# Mutating a minibinder against a PhnB-like protein

The target is a PhnB-like domain-containing protein from Bacillota.

Target sequence: MPILIPTFNFSGKCEEALKLYQKAFDAKLLCMLRYSDADKRDYHWELTEEQKKYVYHSELLIGNQRIMLSDNIDVPFMTSYATFLTVIFDTKEEVQKAYDVLKENSTTIYPLDSTTYSSCRVVFIDKFGFRWGLMTEQTER

Starting minibinder, 70 residues: GPARFVEMEDEVVEVEPDPDDPDVFNAYIGPDRDSVDRSRPRRLRPSAPDDDGDAPNVGALLRILRLLRR

Predicted complex (target, then binder):
Amino acid sequence: MPILIPTFNFSGKCEEALKLYQKAFDAKLLCMLRYSDADKRDYHWELTEEQKKYVYHSELLIGNQRIMLSDNIDVPFMTSYATFLTVIFDTKEEVQKAYDVLKENSTTIYPLDSTTYSSCRVVFIDKFGFRWGLMTEQTER
Amino acid sequence: GPARFVEMEDEVVEVEPDPDDPDVFNAYIGPDRDSVDRSRPRRLRPSAPDDDGDAPNVGALLRILRLLRR
């Protein structure tokens, strides 16, 4: 059976993102492997001292969902907002908490408010350029 | 390089190949890179299943070891 794993790339900011997402989502850090501990055959350049500390591979557990995060430092890449993640919470308070952690230096798309299908929803682009939806699935309170 | 470290939520794990079995890695756990307990090795086989809900995140270690083996 296939398993779908959301995967995030950063340009040297992955460890900062790990810490922020742990706080926002009460996520568990499952592992982090730095470039200095990775196999040298996986990259074609000599690492600077700063790059040695960058994240080659990491995993967070958000609820029951594993996600992968790493720094991609060998080629340029672009972000796109057409694909994004929605995180469903049981309560408005959990949505508010996660958004309070993530909102600094973010760009709001839909402000925190109720909708016909959610008692509490916000959609934004975080400081790393990733689009998120945070919401409840109930319509009352 | 010689030492390989995997960082986790509350601990660091040093991993190295077993000198006598190419299919095994030895893992040593501690609070930081300088304080792993080498007297209590855990033997890991990267071909083992990922699901071990009661271990110090053995599934994540096995996935990392698969990356390191190539």

Every structure and every effect on binding described here comes from computational prediction, not measurement.

1. E7D shortens an acidic side chain on the binder's first strand. Glu7 rests against target Met32, shares a backbone hydrogen bond with it, and forms a salt bridge with target Arg34, though it also lies near the target's negative Glu15. The variant ranks about level with the starting design, which remains the current lead. Asp7 keeps the favorable contacts and avoids Glu15, suggesting that this repulsion matters little.

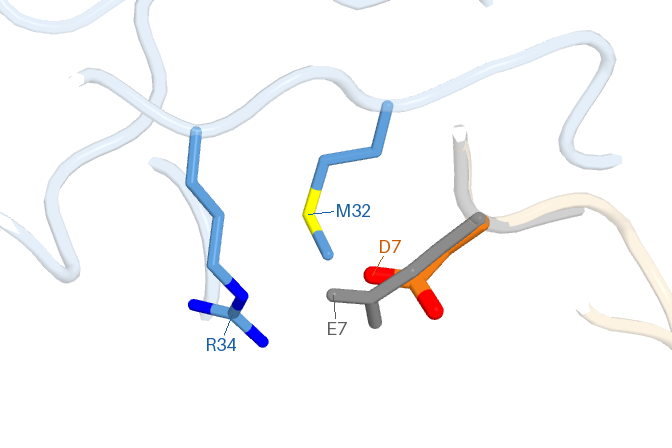
E7D with the old side chain in gray, the new one in orange, and target Met32 and Arg34 in blue. Here and below, any dashes link polar atoms that lie close in one sampled model; the discussion ignores those that don't recur across predictions.

2. R63E reverses a charge on the binder's helix, where Arg63 forms a salt bridge with target Glu59 and leans against the positive target Arg66. Predicted binding is weaker. Glu63 only grazes Glu59, and the likely cost is that an attractive pair has become two acids.

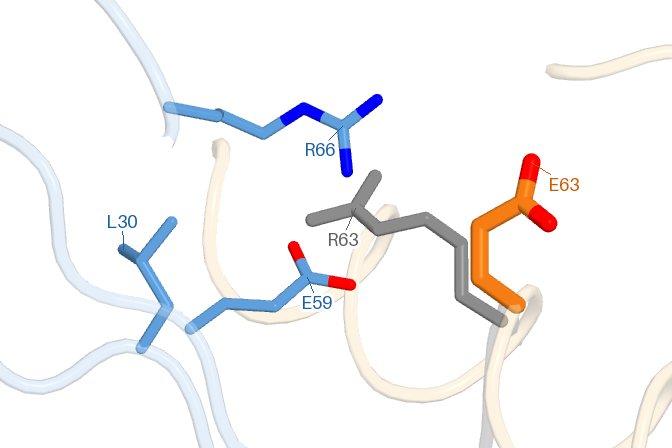
R63E with target Leu30, Glu59 and Arg66.

3. F5H replaces a first-strand phenylalanine whose backbone hydrogen-bonds to target Asp37. The variant ranks far worse, and it cannot be placed reliably on the target. Histidine offers the same backbone, so that bond alone does not explain the loss. The more hydrophobic phenyl ring may help hold the strand in position.

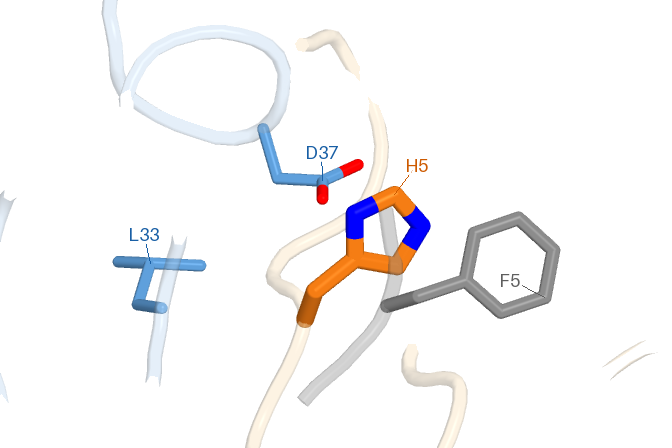
F5H laid onto the earlier design's pose, with target Leu33 and Asp37.

4. R33E changes a binder loop arginine that pairs with target Asp37 while sitting close to target Arg34. Predicted binding is essentially unchanged, and the mutation is not kept. Glu33 has no lasting contact with the target, while binder Leu68 now meets target Ala38. Losing an attraction and a repulsion together may roughly cancel out.

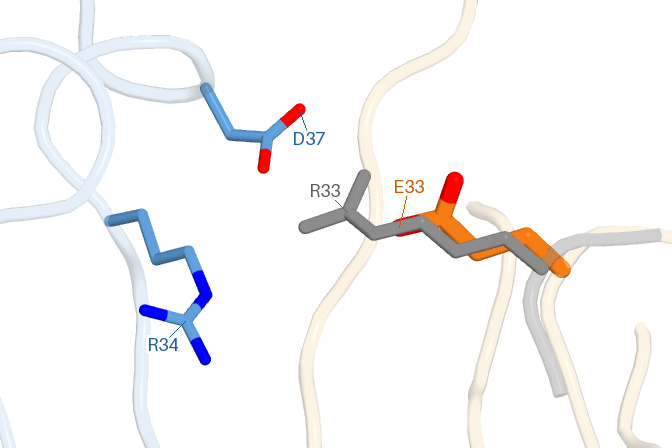
R33E with target Arg34 and Asp37.

5. R63Y puts an aromatic ring in place of the helix arginine that pairs with target Glu59. This is predicted to diminish binding. Tyr63 lies against target His57 and Met68, and binder Pro56 reaches target Leu30, but the added packing apparently cannot make up for the salt bridge.

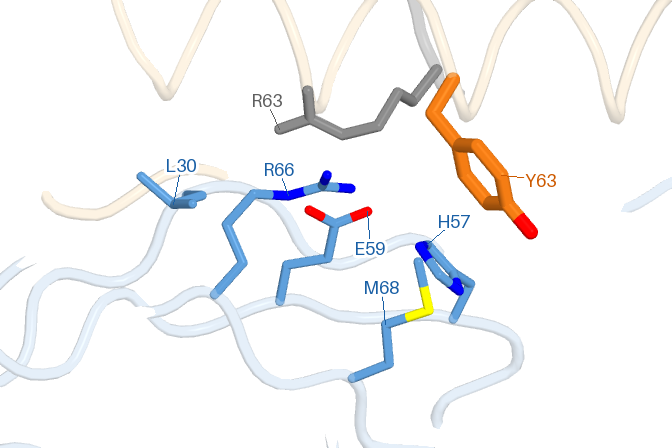
R63Y with target Leu30, His57, Glu59, Arg66 and Met68.

6. L67I swaps a helix leucine that touches target His57 for its isomer. The variant ranks better and becomes the current lead. Ile67 touches the same histidine, so the contacts do not explain the gain. Branching closer to the backbone may simply fit this surface more closely.

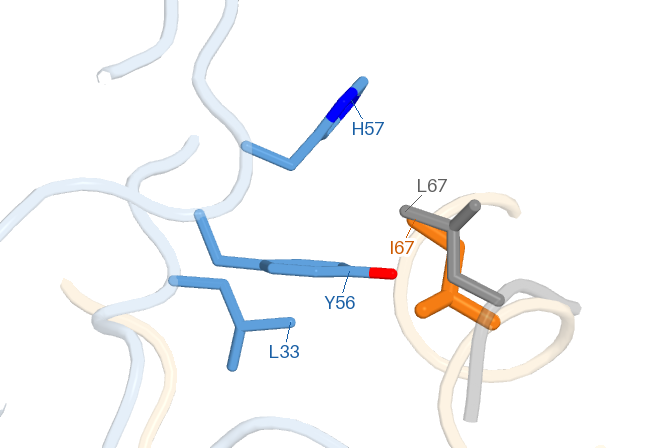
L67I with target Leu33, Tyr56 and His57.

7. R4Q, V6A and E7K alter the first strand together. Arg4 skims target residues 37 to 39, Val6 sits against target Cys31, and Glu7 engages target Met32 and Arg34. Predicted binding is far weaker. Lys7 keeps the backbone bond and touches target Leu29 and Met32, but the salt bridge is gone. Ala6 loses Cys31, Gln4 only brushes target Asp37, and binder Ile64 loses target His57. A positive charge near Arg34 is a plausible cause, though no single mutation can be blamed.

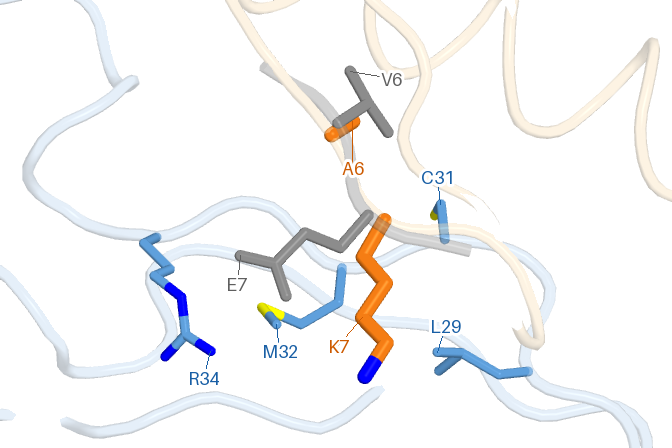
E7K and V6A with target Leu29, Cys31, Met32 and Arg34.

8. I64V trims a helix residue nestled against target Cys31, Leu33 and His57. The ranking hardly moves, so the current lead keeps isoleucine. Val64 gives up His57 but retains Cys31 and Leu33, which may be the more useful contacts for a hydrophobic residue here.

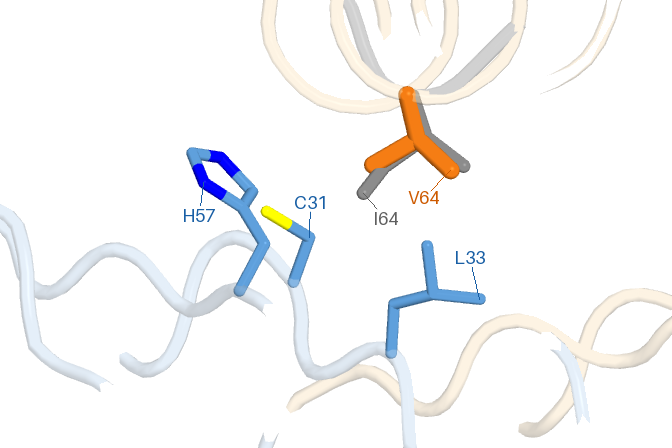
I64V with target Cys31, Leu33 and His57.

9. V58R introduces a long, positive side chain at a helix position with no consistent target contact. Predicted binding stays about the same, and valine is retained. Arg58 finds no partner on the target either, which probably explains why so large a chemical change has so little effect.

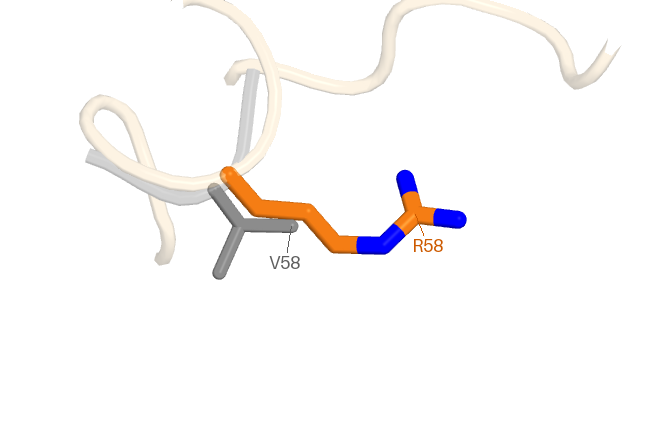
V58R, with no target residue close enough to draw.

10. F25W, A48D and N57D arrive together. Phe25 on the binder's third strand and Ala48 in a loop have no stable target contact, while Asn57 on the helix lightly brushes target Lys28, Leu29 and Leu30. The combination is predicted to boost binding, and all three mutations join L67I in the current lead. Asp57 forms a salt bridge with Lys28, and binder Ile67 now also reaches target Tyr56. Since Trp25 and Asp48 still do not engage the target, the new charge pair is an appealing explanation, but it is not tested alone.

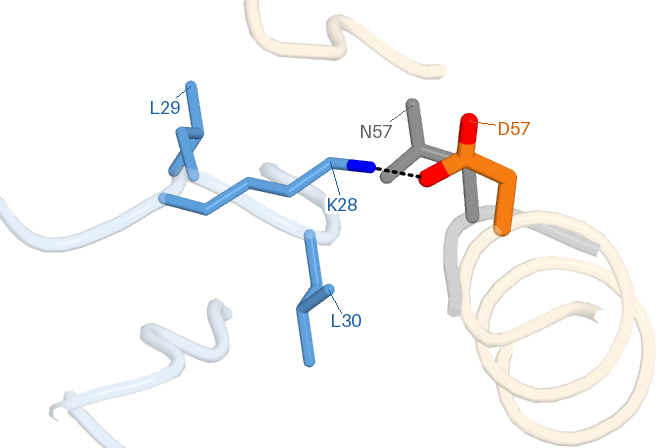
N57D with target Lys28, Leu29 and Leu30.

11. A55N places a polar amide at a binder loop position that has no regular partner on the target. The variant ranks about the same and is set aside. Asn55 gains no partner, and binder Ile64 slips away from target His57, another hint that this contact is dispensable.

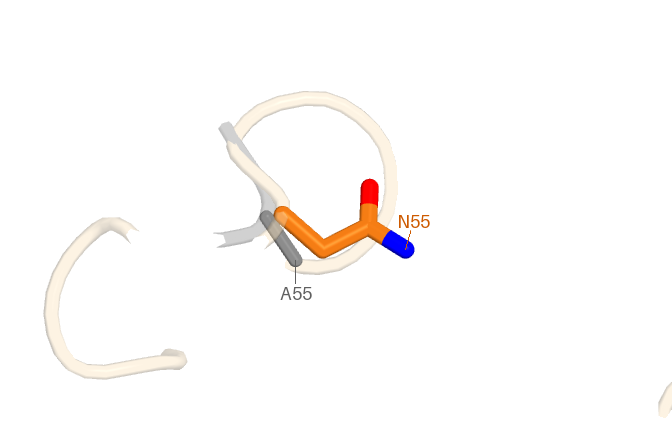
A55N, with no target residue near enough to show.

12. I64V returns on the updated lead, where Ile64 still touches target Cys31, Leu33 and His57. Predicted binding is again little changed, and isoleucine stays. Val64 holds the first two contacts, while binder Arg70 picks up a salt bridge with target Asp39. The position seems to accept either branched hydrophobic residue.

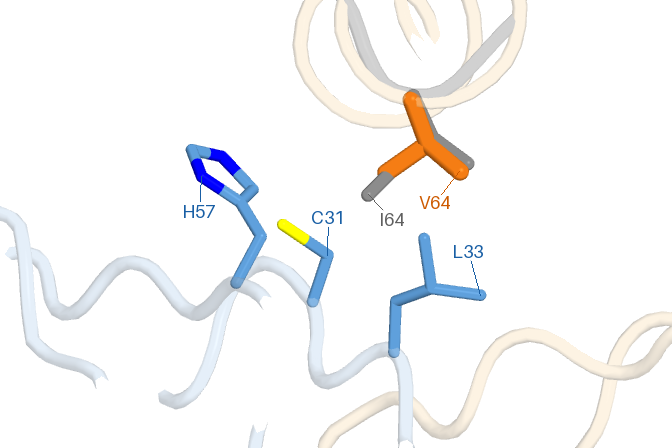
I64V in the updated lead, with target Cys31, Leu33 and His57.

13. I29F enlarges a residue on the binder's third strand that makes no sustained contact with the target. This is predicted to diminish binding sharply, and no dependable binding arrangement emerges. Interface contacts offer no explanation. One possibility is that the bulky ring disturbs the binder's own fold and, with it, the binding surface.

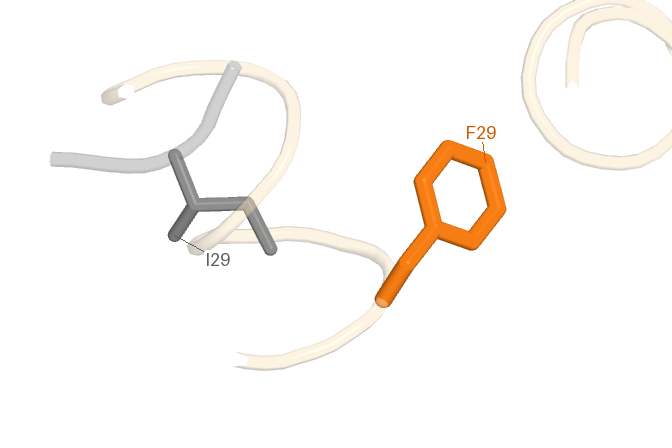
I29F laid onto the earlier design's pose, with no target residue close enough to draw.

14. R33Q neutralizes the loop arginine that pairs with target Asp37 near target Arg34. The variant ranks worse. Gln33 makes no persistent target contact, and binder Glu9 loses its packing against target Leu29. The missing salt bridge cannot be the whole story, because R33E also removes it without penalty in the starting design. The difference may lie in the replacement or in the mutations adopted since.

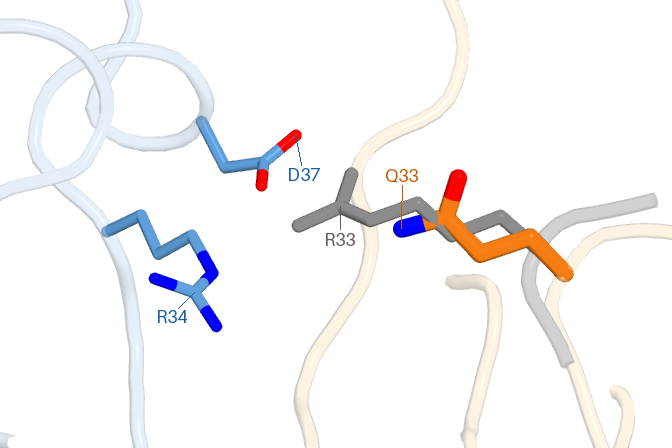
R33Q with target Arg34 and Asp37.

15. A3I, E11F and G59N change a loop, the second strand and the helix, respectively. Ala3 just grazes target Asp37, and the other two residues have no settled target contact. Predicted binding is weaker. The new side chains engage the target no more than the old ones, although binder Met8 replaces Val6 against target Cys31 and binder Arg70 pairs with target Asp42. These shifts give no clear reason for the decline.

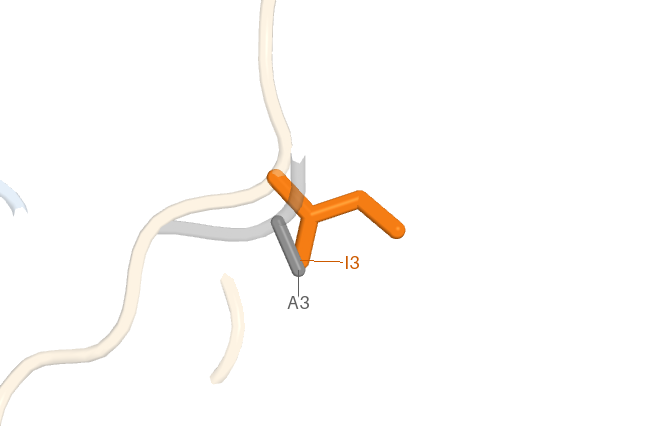
A3I, with no target residue in drawing range.

16. E11F now appears alone, replacing the second-strand glutamate that has no fixed target partner. It ranks about level with the current lead and is not adopted. Phe11 stays off the target, but the first strand adjusts: Met8 meets target Leu30 and Cys31, Val6 leaves Cys31, and Glu7 settles against target Arg34. Binder Glu9 also loses its backbone-to-backbone bond with target Leu29. The previous decline therefore probably involves A3I, G59N or the combination.

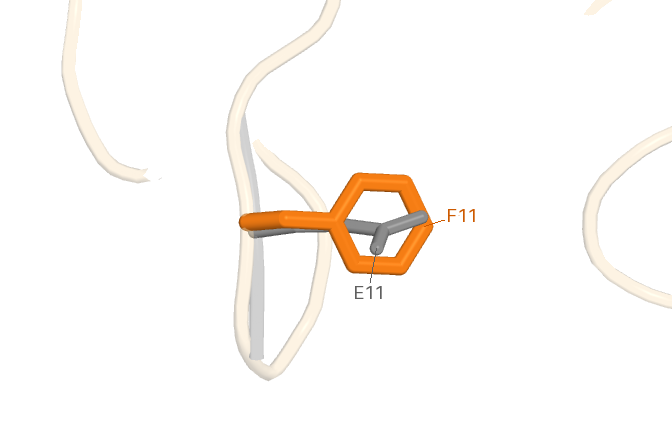
E11F, with no target residue close enough to show.

17. A3N, E9F and R63Y alter two loop positions and the helix. Ala3 brushes target Asp37, Glu9 touches target Lys28 and Leu29 and hydrogen-bonds to the latter's backbone, and Arg63 pairs with target Glu59. The variant ranks far worse. Asn3 has no stable contact, Phe9 keeps Lys28 and the backbone-to-backbone bond but loses the other Leu29 contacts, and Tyr63 again trades its salt bridge for target His57 and Met68. R63Y probably contributes, given its effect alone, and E9F may add to the loss.

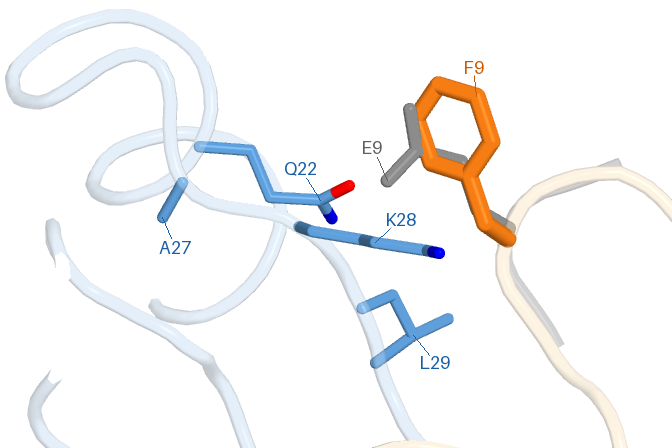
E9F with target Gln22, Ala27, Lys28 and Leu29.

The best design overall is variant 10, carrying F25W, A48D, N57D and L67I. It ranks far better than the start, and its interface is predicted with confidence.

Final sequence: GPARFVEMEDEVVEVEPDPDDPDVWNAYIGPDRDSVDRSRPRRLRPSDPDDDGDAPDVGALLRILRILRR

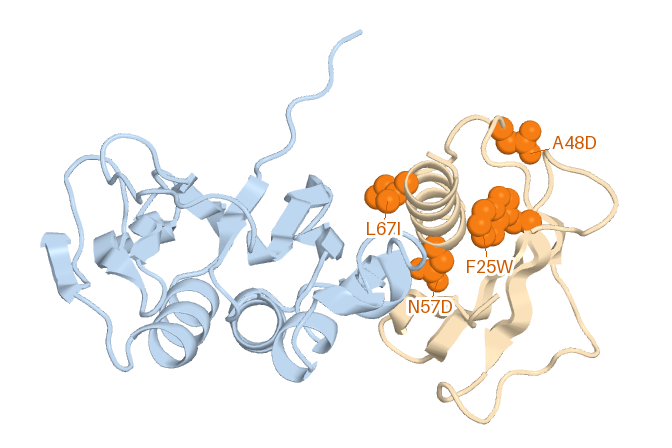
The final complex, with the target in pale blue, the binder in pale orange, and side chains that differ from the start as orange spheres.

The predictions favor a binder that meets this target with both a strand and a helix. Binder residues 5 to 9 supply backbone hydrogen bonds to target Asp37, Met32 and Leu29. Within that stretch, phenylalanine is strongly preferred to histidine at position 5, and either glutamate or aspartate at 7 can pair with target Arg34. Keeping Glu9 looks prudent, although it is only changed alongside other mutations.

On the helix, the predictions favor hydrophobic packing supported by complementary charges. Binder Ala60, Ile64, Ile67 and Leu68 cover target Leu30, Cys31, Leu33, Ala38, Tyr56 and His57. Position 64 accepts isoleucine or valine, while 67 does better with isoleucine than leucine. Arginine at 63 suits target Glu59, and aspartate at 57 appears to suit target Lys28, though its benefit is seen only together with F25W and A48D.

The changes to avoid, by these predictions, are glutamate or tyrosine at binder position 63, glutamine at 33, and probably lysine at 7. Positions away from the interface also need care: binder residues 11, 55 and 58 tolerate the substitutions tried, but phenylalanine at 29 greatly weakens predicted binding.